The target is a bacterial anti-sigma factor antagonist, or possibly one domain of it. Its site is mostly helical: Ser55, Leu58, Arg59 and Leu62 form one stretch, and Lys82, Phe83, Glu86, Ile87, Thr90, Ser91 and Phe93 another. Loop residues Glu51 to Ser54 and Gly92 complete the surface.

Target sequence: MEITQKEEKGIVCITIKGRLDGESSPAAGKVTRSILEAEKRLLLFDLSELEYLSSAGLRVILEAAKEVKLNEGKLVLCGLNKFVKEIFVTSGFDAVIPIADTIETGMALF

The binder is an antibody Fv, numbered sequentially along each chain. Its residues are labeled VH or VL, and all others belong to the target.

Starting design: VH: EVKLVESGGGLVQPGGSRKLSCAASGFTFSSFKMAWVRQAPGKGPEWVAFIFIESGGGYYADTVTGRFTISRENAKNTLYLEMSSLRSEDTAMYYCARLLSTSGGVTFFDYWGQGTSVTVSS VL: DVVMTQTPLSLPVSLGDQASISCRSSQSLLSVLRDIPFHWYLQKPGQSPKLLIYKASNRASGVPDRFSGSGSGTDFTLKISRVEAEDLGVYFCSQFDLLQSTFGGGTKLEIK

All structures here are computed, and every effect on binding is a prediction drawn from them, not a measurement.

## Variant 1: VH F52Y and T107E

The predicted effect of VH F52Y with T107E is a large loss of target engagement relative to the starting design. VH Phe52, in CDR-H2, originally lies against target Phe83, Glu86, Ile87 and Thr90, while VH Thr107, in CDR-H3, hydrogen-bonds to the Thr90 backbone. The variant has no reliable pose. An added hydroxyl or a new charge could be hard to accommodate here, but the two cannot be separated.

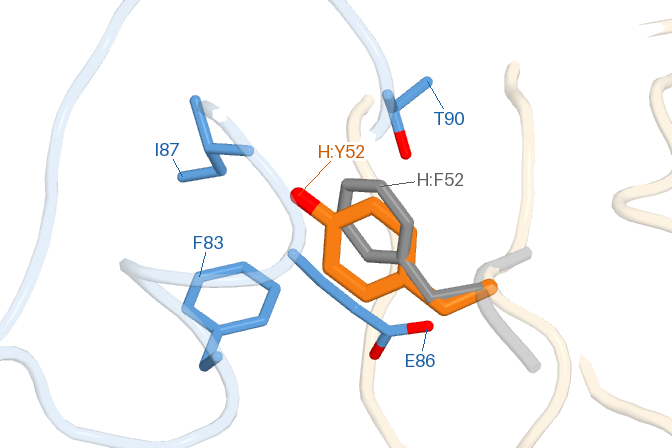
VH F52Y laid onto the earlier pose beside target Phe83, Glu86, Ile87 and Thr90, with the old side chain gray, the new one orange and target residues blue. The close-ups each come from a single predicted structure, whose polar contacts are dashed; the text counts only contacts that most of the models share.

## Variant 2: VH S55R

Following VH S55R, the binder is predicted to bind far less tightly. VH Ser55 sits against target Lys82 and Phe83 and hydrogen-bonds to Glu86 through both backbone and side chain. With arginine, no dependable pose emerges. Although it could in principle pair with Glu86, it is probably too long for this spot, and it brings positive charge near Lys82.

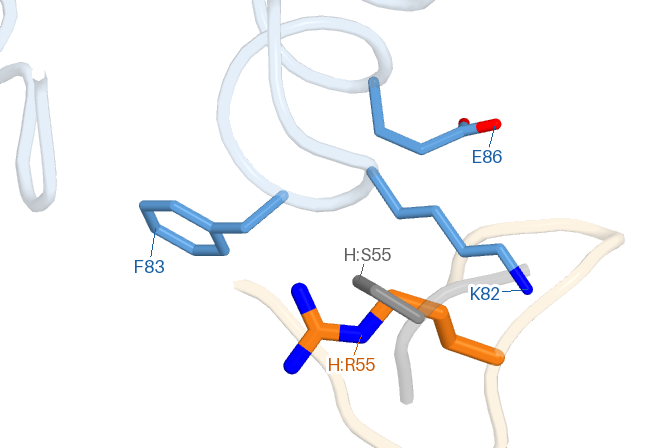
VH S55R with target Lys82, Phe83 and Glu86.

## Variant 3: VL Q100I

The VL Q100I variant is expected to show stronger binding than the starting design, and it becomes the running best. Glutamine and isoleucine at this CDR-L3 position both rest against target Ser55, so the contacts do not explain the gain. A branched, nonpolar side chain may cost less to bury or may steady the loop.

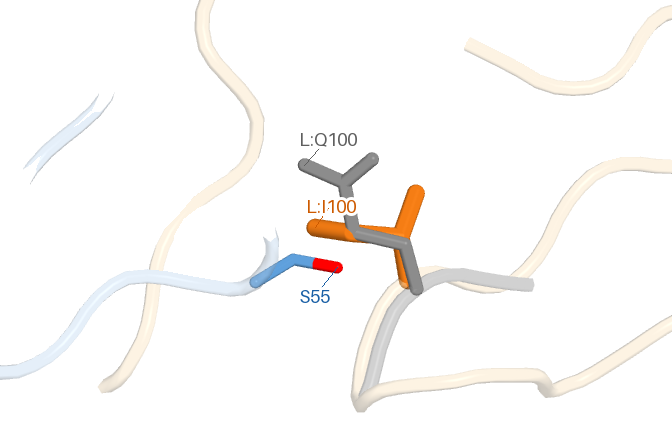
VL Q100I beside target Ser55.

## Variant 4: VH F52N and T107S

With VH F52N and T107S, modeled engagement falls below the running best. VH Asn52 hydrogen-bonds to target Glu86 and Thr90 but gives up the ring's contacts with Phe83 and Ile87. VH Thr107, by now only grazing Thr90, becomes a serine with no consistent partner.

The pose shifts, bringing new contacts around Thr90 but breaking the backbone hydrogen bonds from VH Ile53 and Glu54 to Glu86. The new polar contacts apparently do not repay these losses.

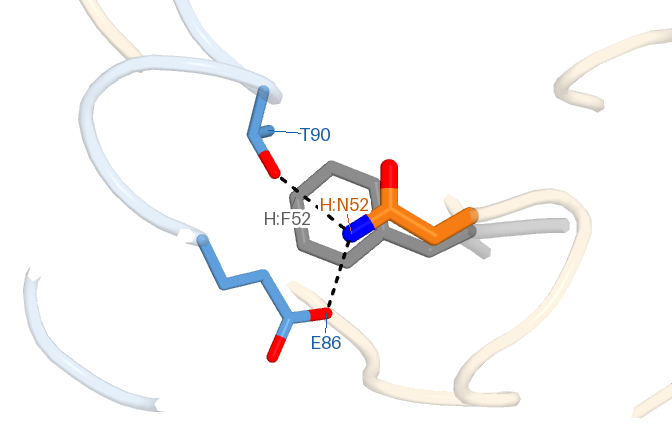
VH F52N near target Glu86 and Thr90, with the old binder laid onto the new pose.

## Variant 5: VH T107K and VL L99P

Following VH T107K and VL L99P, predicted binding is much weaker. VL Leu99 had nestled against target Ile87 and Thr90, with VH Thr107 at the edge of Thr90, and the variant cannot be placed with confidence. Proline removes much of leucine's reach and constrains CDR-L3, while lysine adds a long, charged chain. Either could be responsible.

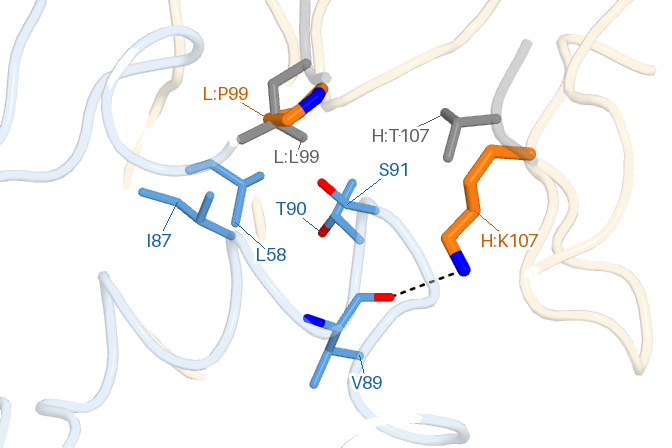
VL L99P and VH T107K with target Leu58, Ile87, Val89, Thr90 and Ser91.

## Variant 6: VH G57R and VL D97L

The variant carrying VH G57R and VL D97L is expected to bind more strongly, and both changes enter the running best. VH Arg57 lies against target Phe83, which glycine scarcely reached. VL Leu97 only brushes Ser55, as aspartate did, and now Arg59 too. In CDR-L1, VL Val32 gains contacts with Leu62, Phe93 and Val96, while VL Leu33 loses Val96. The benefit could come from covering Phe83 or from resettling the VL loops.

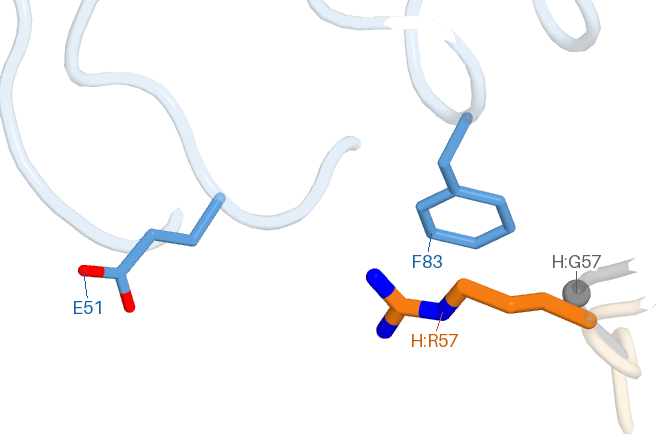
VH G57R with target Glu51 and Phe83.

## Variant 7: VH I53V and T107I

VH I53V with T107I improves predicted engagement, and the pair is carried forward. VH Val53 keeps isoleucine's backbone hydrogen bond to target Glu86. VH Ile107 makes firm contact with Thr90 where threonine was marginal, although VL Val32 slips off Val96. Nonpolar packing against Thr90, which offers a methyl group, is a plausible source of the gain, but neither change is tested alone.

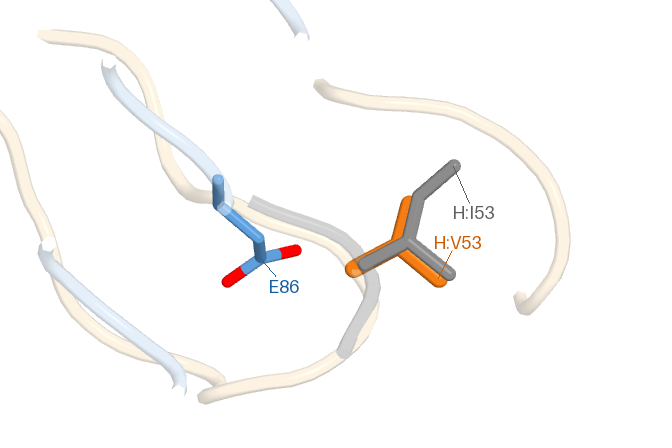
VH I53V beside target Glu86.

## Variant 8: VL L99F

Following VL L99F, the binder is predicted to hold the target far less tightly. Phenylalanine meets the same target residues as leucine: Leu58, Ile87, Thr90 and Ser91. The only contact lost is between VL Val32 and Leu62, which hardly explains so large a drop. The space between the two helical stretches may fit a branched chain better than a broad, rigid ring.

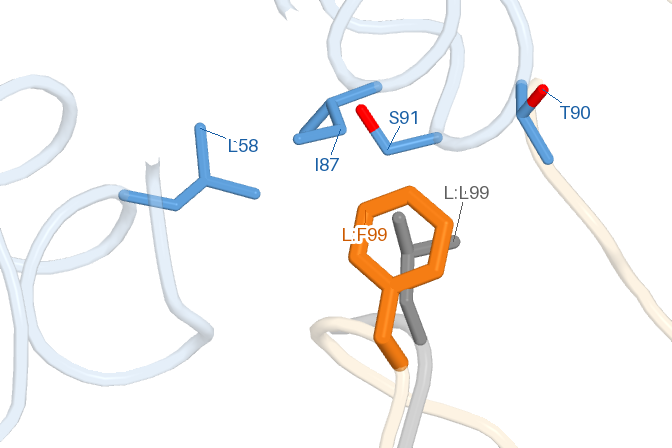
VL L99F among target Leu58, Ile87, Thr90 and Ser91.

## Variant 9: VL V32L and L99F

The VL V32L and L99F variant is expected to show much weaker binding than the running best. VL Leu32 keeps valine's contact with target Phe93 but touches Lys66 in place of Leu62. VL Phe99 again has the same four neighbors as leucine. Since L99F alone gives a large predicted loss, it is the likely cause, and the longer CDR-L1 side chain does not rescue it.

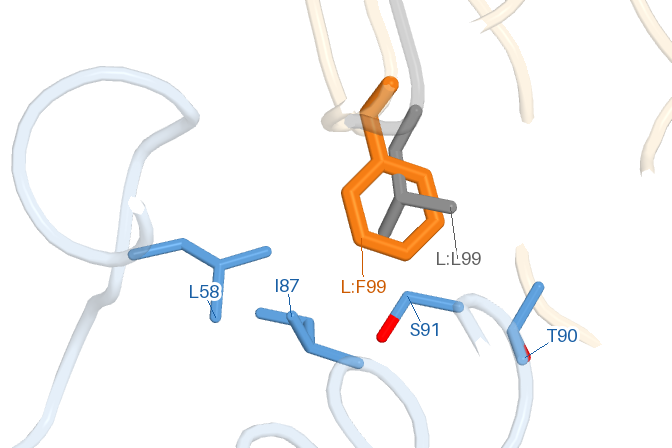
VL L99F in the double variant, with target Leu58, Ile87, Thr90 and Ser91.

## Variant 10: VH E54S

VH E54S reduces modeled engagement relative to the running best. Like glutamate, serine touches target Lys82 and Glu86 and keeps the backbone hydrogen bond to Glu86. The contacts therefore leave the loss unexplained. One possibility is that glutamate's negative charge attracts Lys82 even without a defined salt bridge.

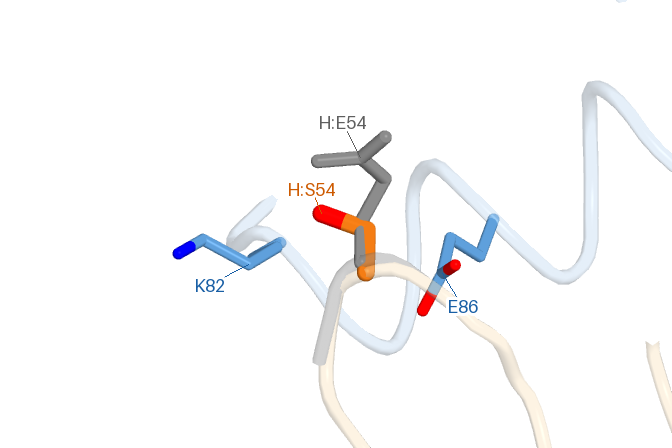
VH E54S with target Lys82 and Glu86.

## Variant 11: VH G58M and G105L

Following VH G58M and G105L, computed binding is far weaker, and no credible pose is found. VH Gly58 had just reached target Phe83, while VH Gly105 skimmed Thr90, Ser91 and Gly92. Such light contact need not mean spare room, since glycine permits close approach and backbone turns that other residues resist. Which replacement does the damage is unresolved.

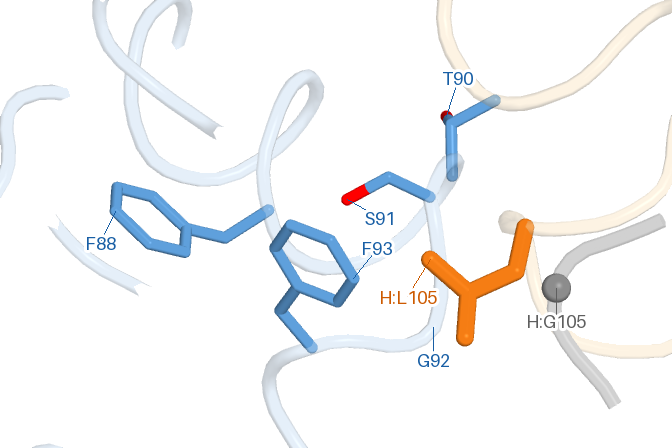
VH G105L laid onto the earlier pose, with target Phe88, Thr90, Ser91, Gly92 and Phe93.

## Variant 12: VL V32L

The VL V32L variant is expected to bind on par with the running best, which keeps valine. Leucine retains the contacts with target Leu62 and Phe93 and adds Lys66. This patch seems to accept either aliphatic side chain, and the extra contact brings no evident benefit. The result also supports L99F as the liability in variant 9.

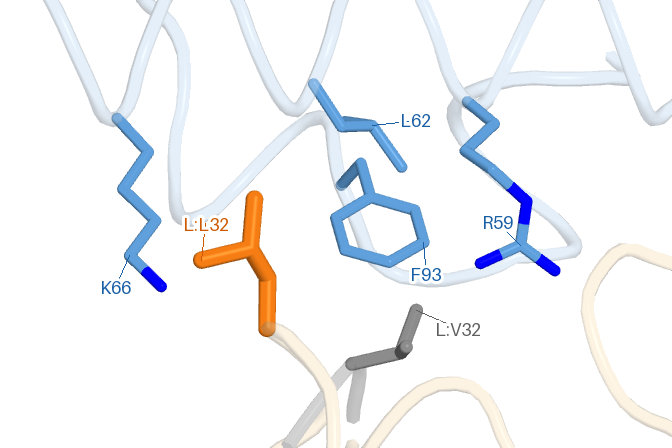
VL V32L with target Arg59, Leu62, Lys66 and Phe93.

## Variant 13: VH F52G and S55R

The predicted effect of VH F52G with S55R is a steep fall in engagement, with no trustworthy pose. Glycine removes the ring that covered target Phe83, Glu86, Ile87 and Thr90, and arginine replaces the serine hydroxyl bonded to Glu86. S55R alone was already very unfavorable in the starting design, so the cost of F52G is unknown. Freeing space nearby evidently does not accommodate the arginine.

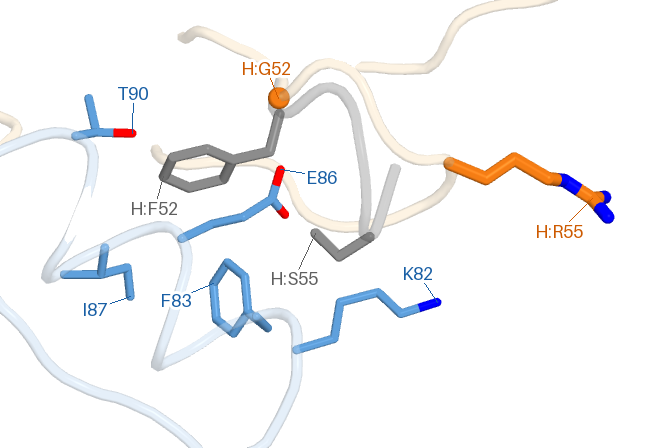
VH S55R and F52G laid onto the earlier pose, with target Lys82, Phe83, Glu86, Ile87 and Thr90.

## Variant 14: VH F52N and G105K

Following VH F52N and G105K, the binder is predicted to bind much less tightly. VH Asn52 again trades broad ring contact for hydrogen bonds to target Glu86 and Thr90. VH Lys105 rests on Gly92, which glycine only skimmed.

The pose shifts, and VH Arg57 gains a hydrogen bond to the Phe83 backbone, but VH Val53 loses its bond to Glu86 and VH Glu54 leaves Lys82. Both F52N variants shift, suggesting that the ring holds CDR-H2 in register, though each carries a second change.

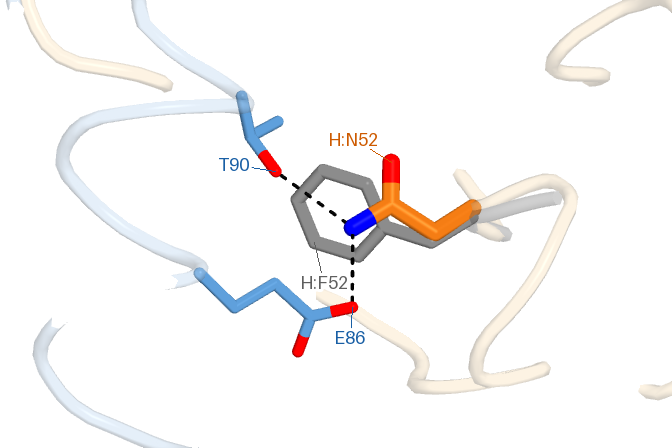
VH F52N with target Glu86 and Thr90, the old binder laid onto the new pose.

## Variant 15: VH K33Q and S101D

The VH K33Q and S101D variant is expected to show far weaker binding. In CDR-H1, VH Gln33 hydrogen-bonds to target Thr90, against which lysine had packed. VH Asp101 remains at the fringe of Thr90, like serine. VL Val32 regains Val96, but VH Tyr59 loses its hydrogen bond to the Leu53 backbone. Together the changes make this region more negative, which may be unfavorable near a helix bearing Glu86.

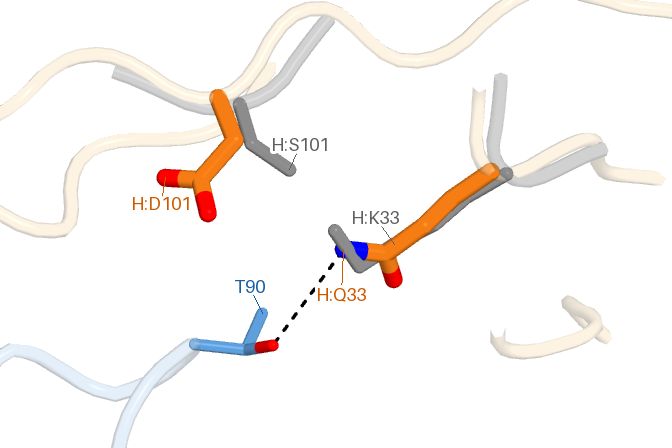
VH K33Q and S101D around target Thr90.

## Variant 16: VH R57G

VH R57G leaves predicted engagement comparable to the running best, which retains arginine. Restoring glycine reduces the contact with target Phe83 to a light touch, at no evident cost. This suggests that the gain in variant 6 owes more to VL D97L, perhaps through loop shape or removal of a charge, despite that residue's faint contacts.

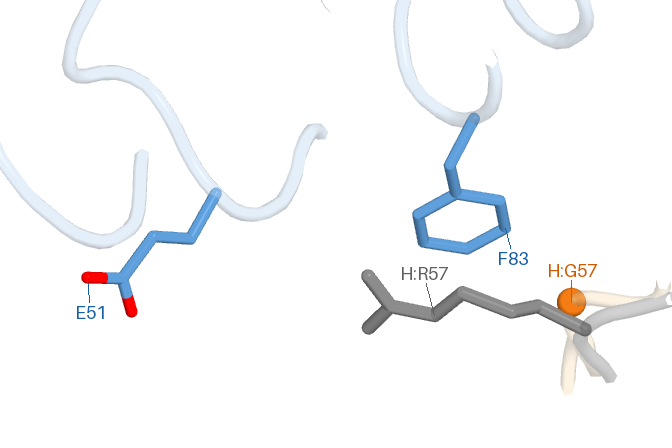
VH R57G with target Glu51 and Phe83.

## The overall best

Variant 7 is the overall best. It carries VH I53V, G57R and T107I with VL D97L and Q100I, has a confidently modeled interface, and is predicted to bind far better than the starting design.

Final design: VH: EVKLVESGGGLVQPGGSRKLSCAASGFTFSSFKMAWVRQAPGKGPEWVAFIFVESGRGYYADTVTGRFTISRENAKNTLYLEMSSLRSEDTAMYYCARLLSTSGGVIFFDYWGQGTSVTVSS VL: DVVMTQTPLSLPVSLGDQASISCRSSQSLLSVLRDIPFHWYLQKPGQSPKLLIYKASNRASGVPDRFSGSGSGTDFTLKISRVEAEDLGVYFCSQFLLLISTFGGGTKLEIK

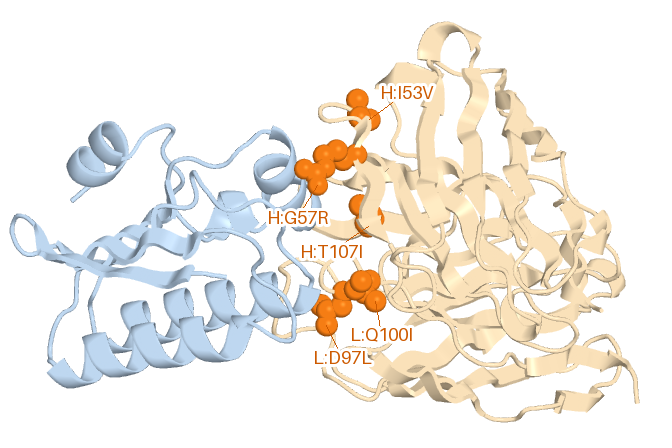
The final complex, with the target pale blue, the binder pale orange and side chains that differ from the start as orange spheres.

## What the target wants

The predictions favor an intact CDR-H2 around target Glu86: phenylalanine at VH 52 covering Phe83, Ile87 and Thr90, backbone hydrogen bonds from VH 53 to 55, glutamate at VH 54 near Lys82, and a small hydroxyl side chain at VH 55. VH Tyr59 and VL Gln27 add hydrogen bonds to the Leu53 and Ser55 backbone and to Arg59, respectively, though neither is varied.

Elsewhere they favor aliphatic side chains: leucine at VL 99 between Leu58 and Ile87, beside the unvaried VL Leu98, isoleucine at VL 100, and probably leucine at VL 97 and isoleucine at VH 107. VL 32 accepts valine or leucine, and VH 57 arginine or glycine.

The clearest things to avoid are arginine at VH 55, phenylalanine at VL 99 and serine at VH 54. Paired changes also caution against replacing VH Phe52 or Lys33, enlarging VH Gly58 or Gly105, placing charge at VH 101 or 107, and putting proline at VL 99. In these models, new hydrogen bonds to Thr90 do not make up for disturbing the existing fit.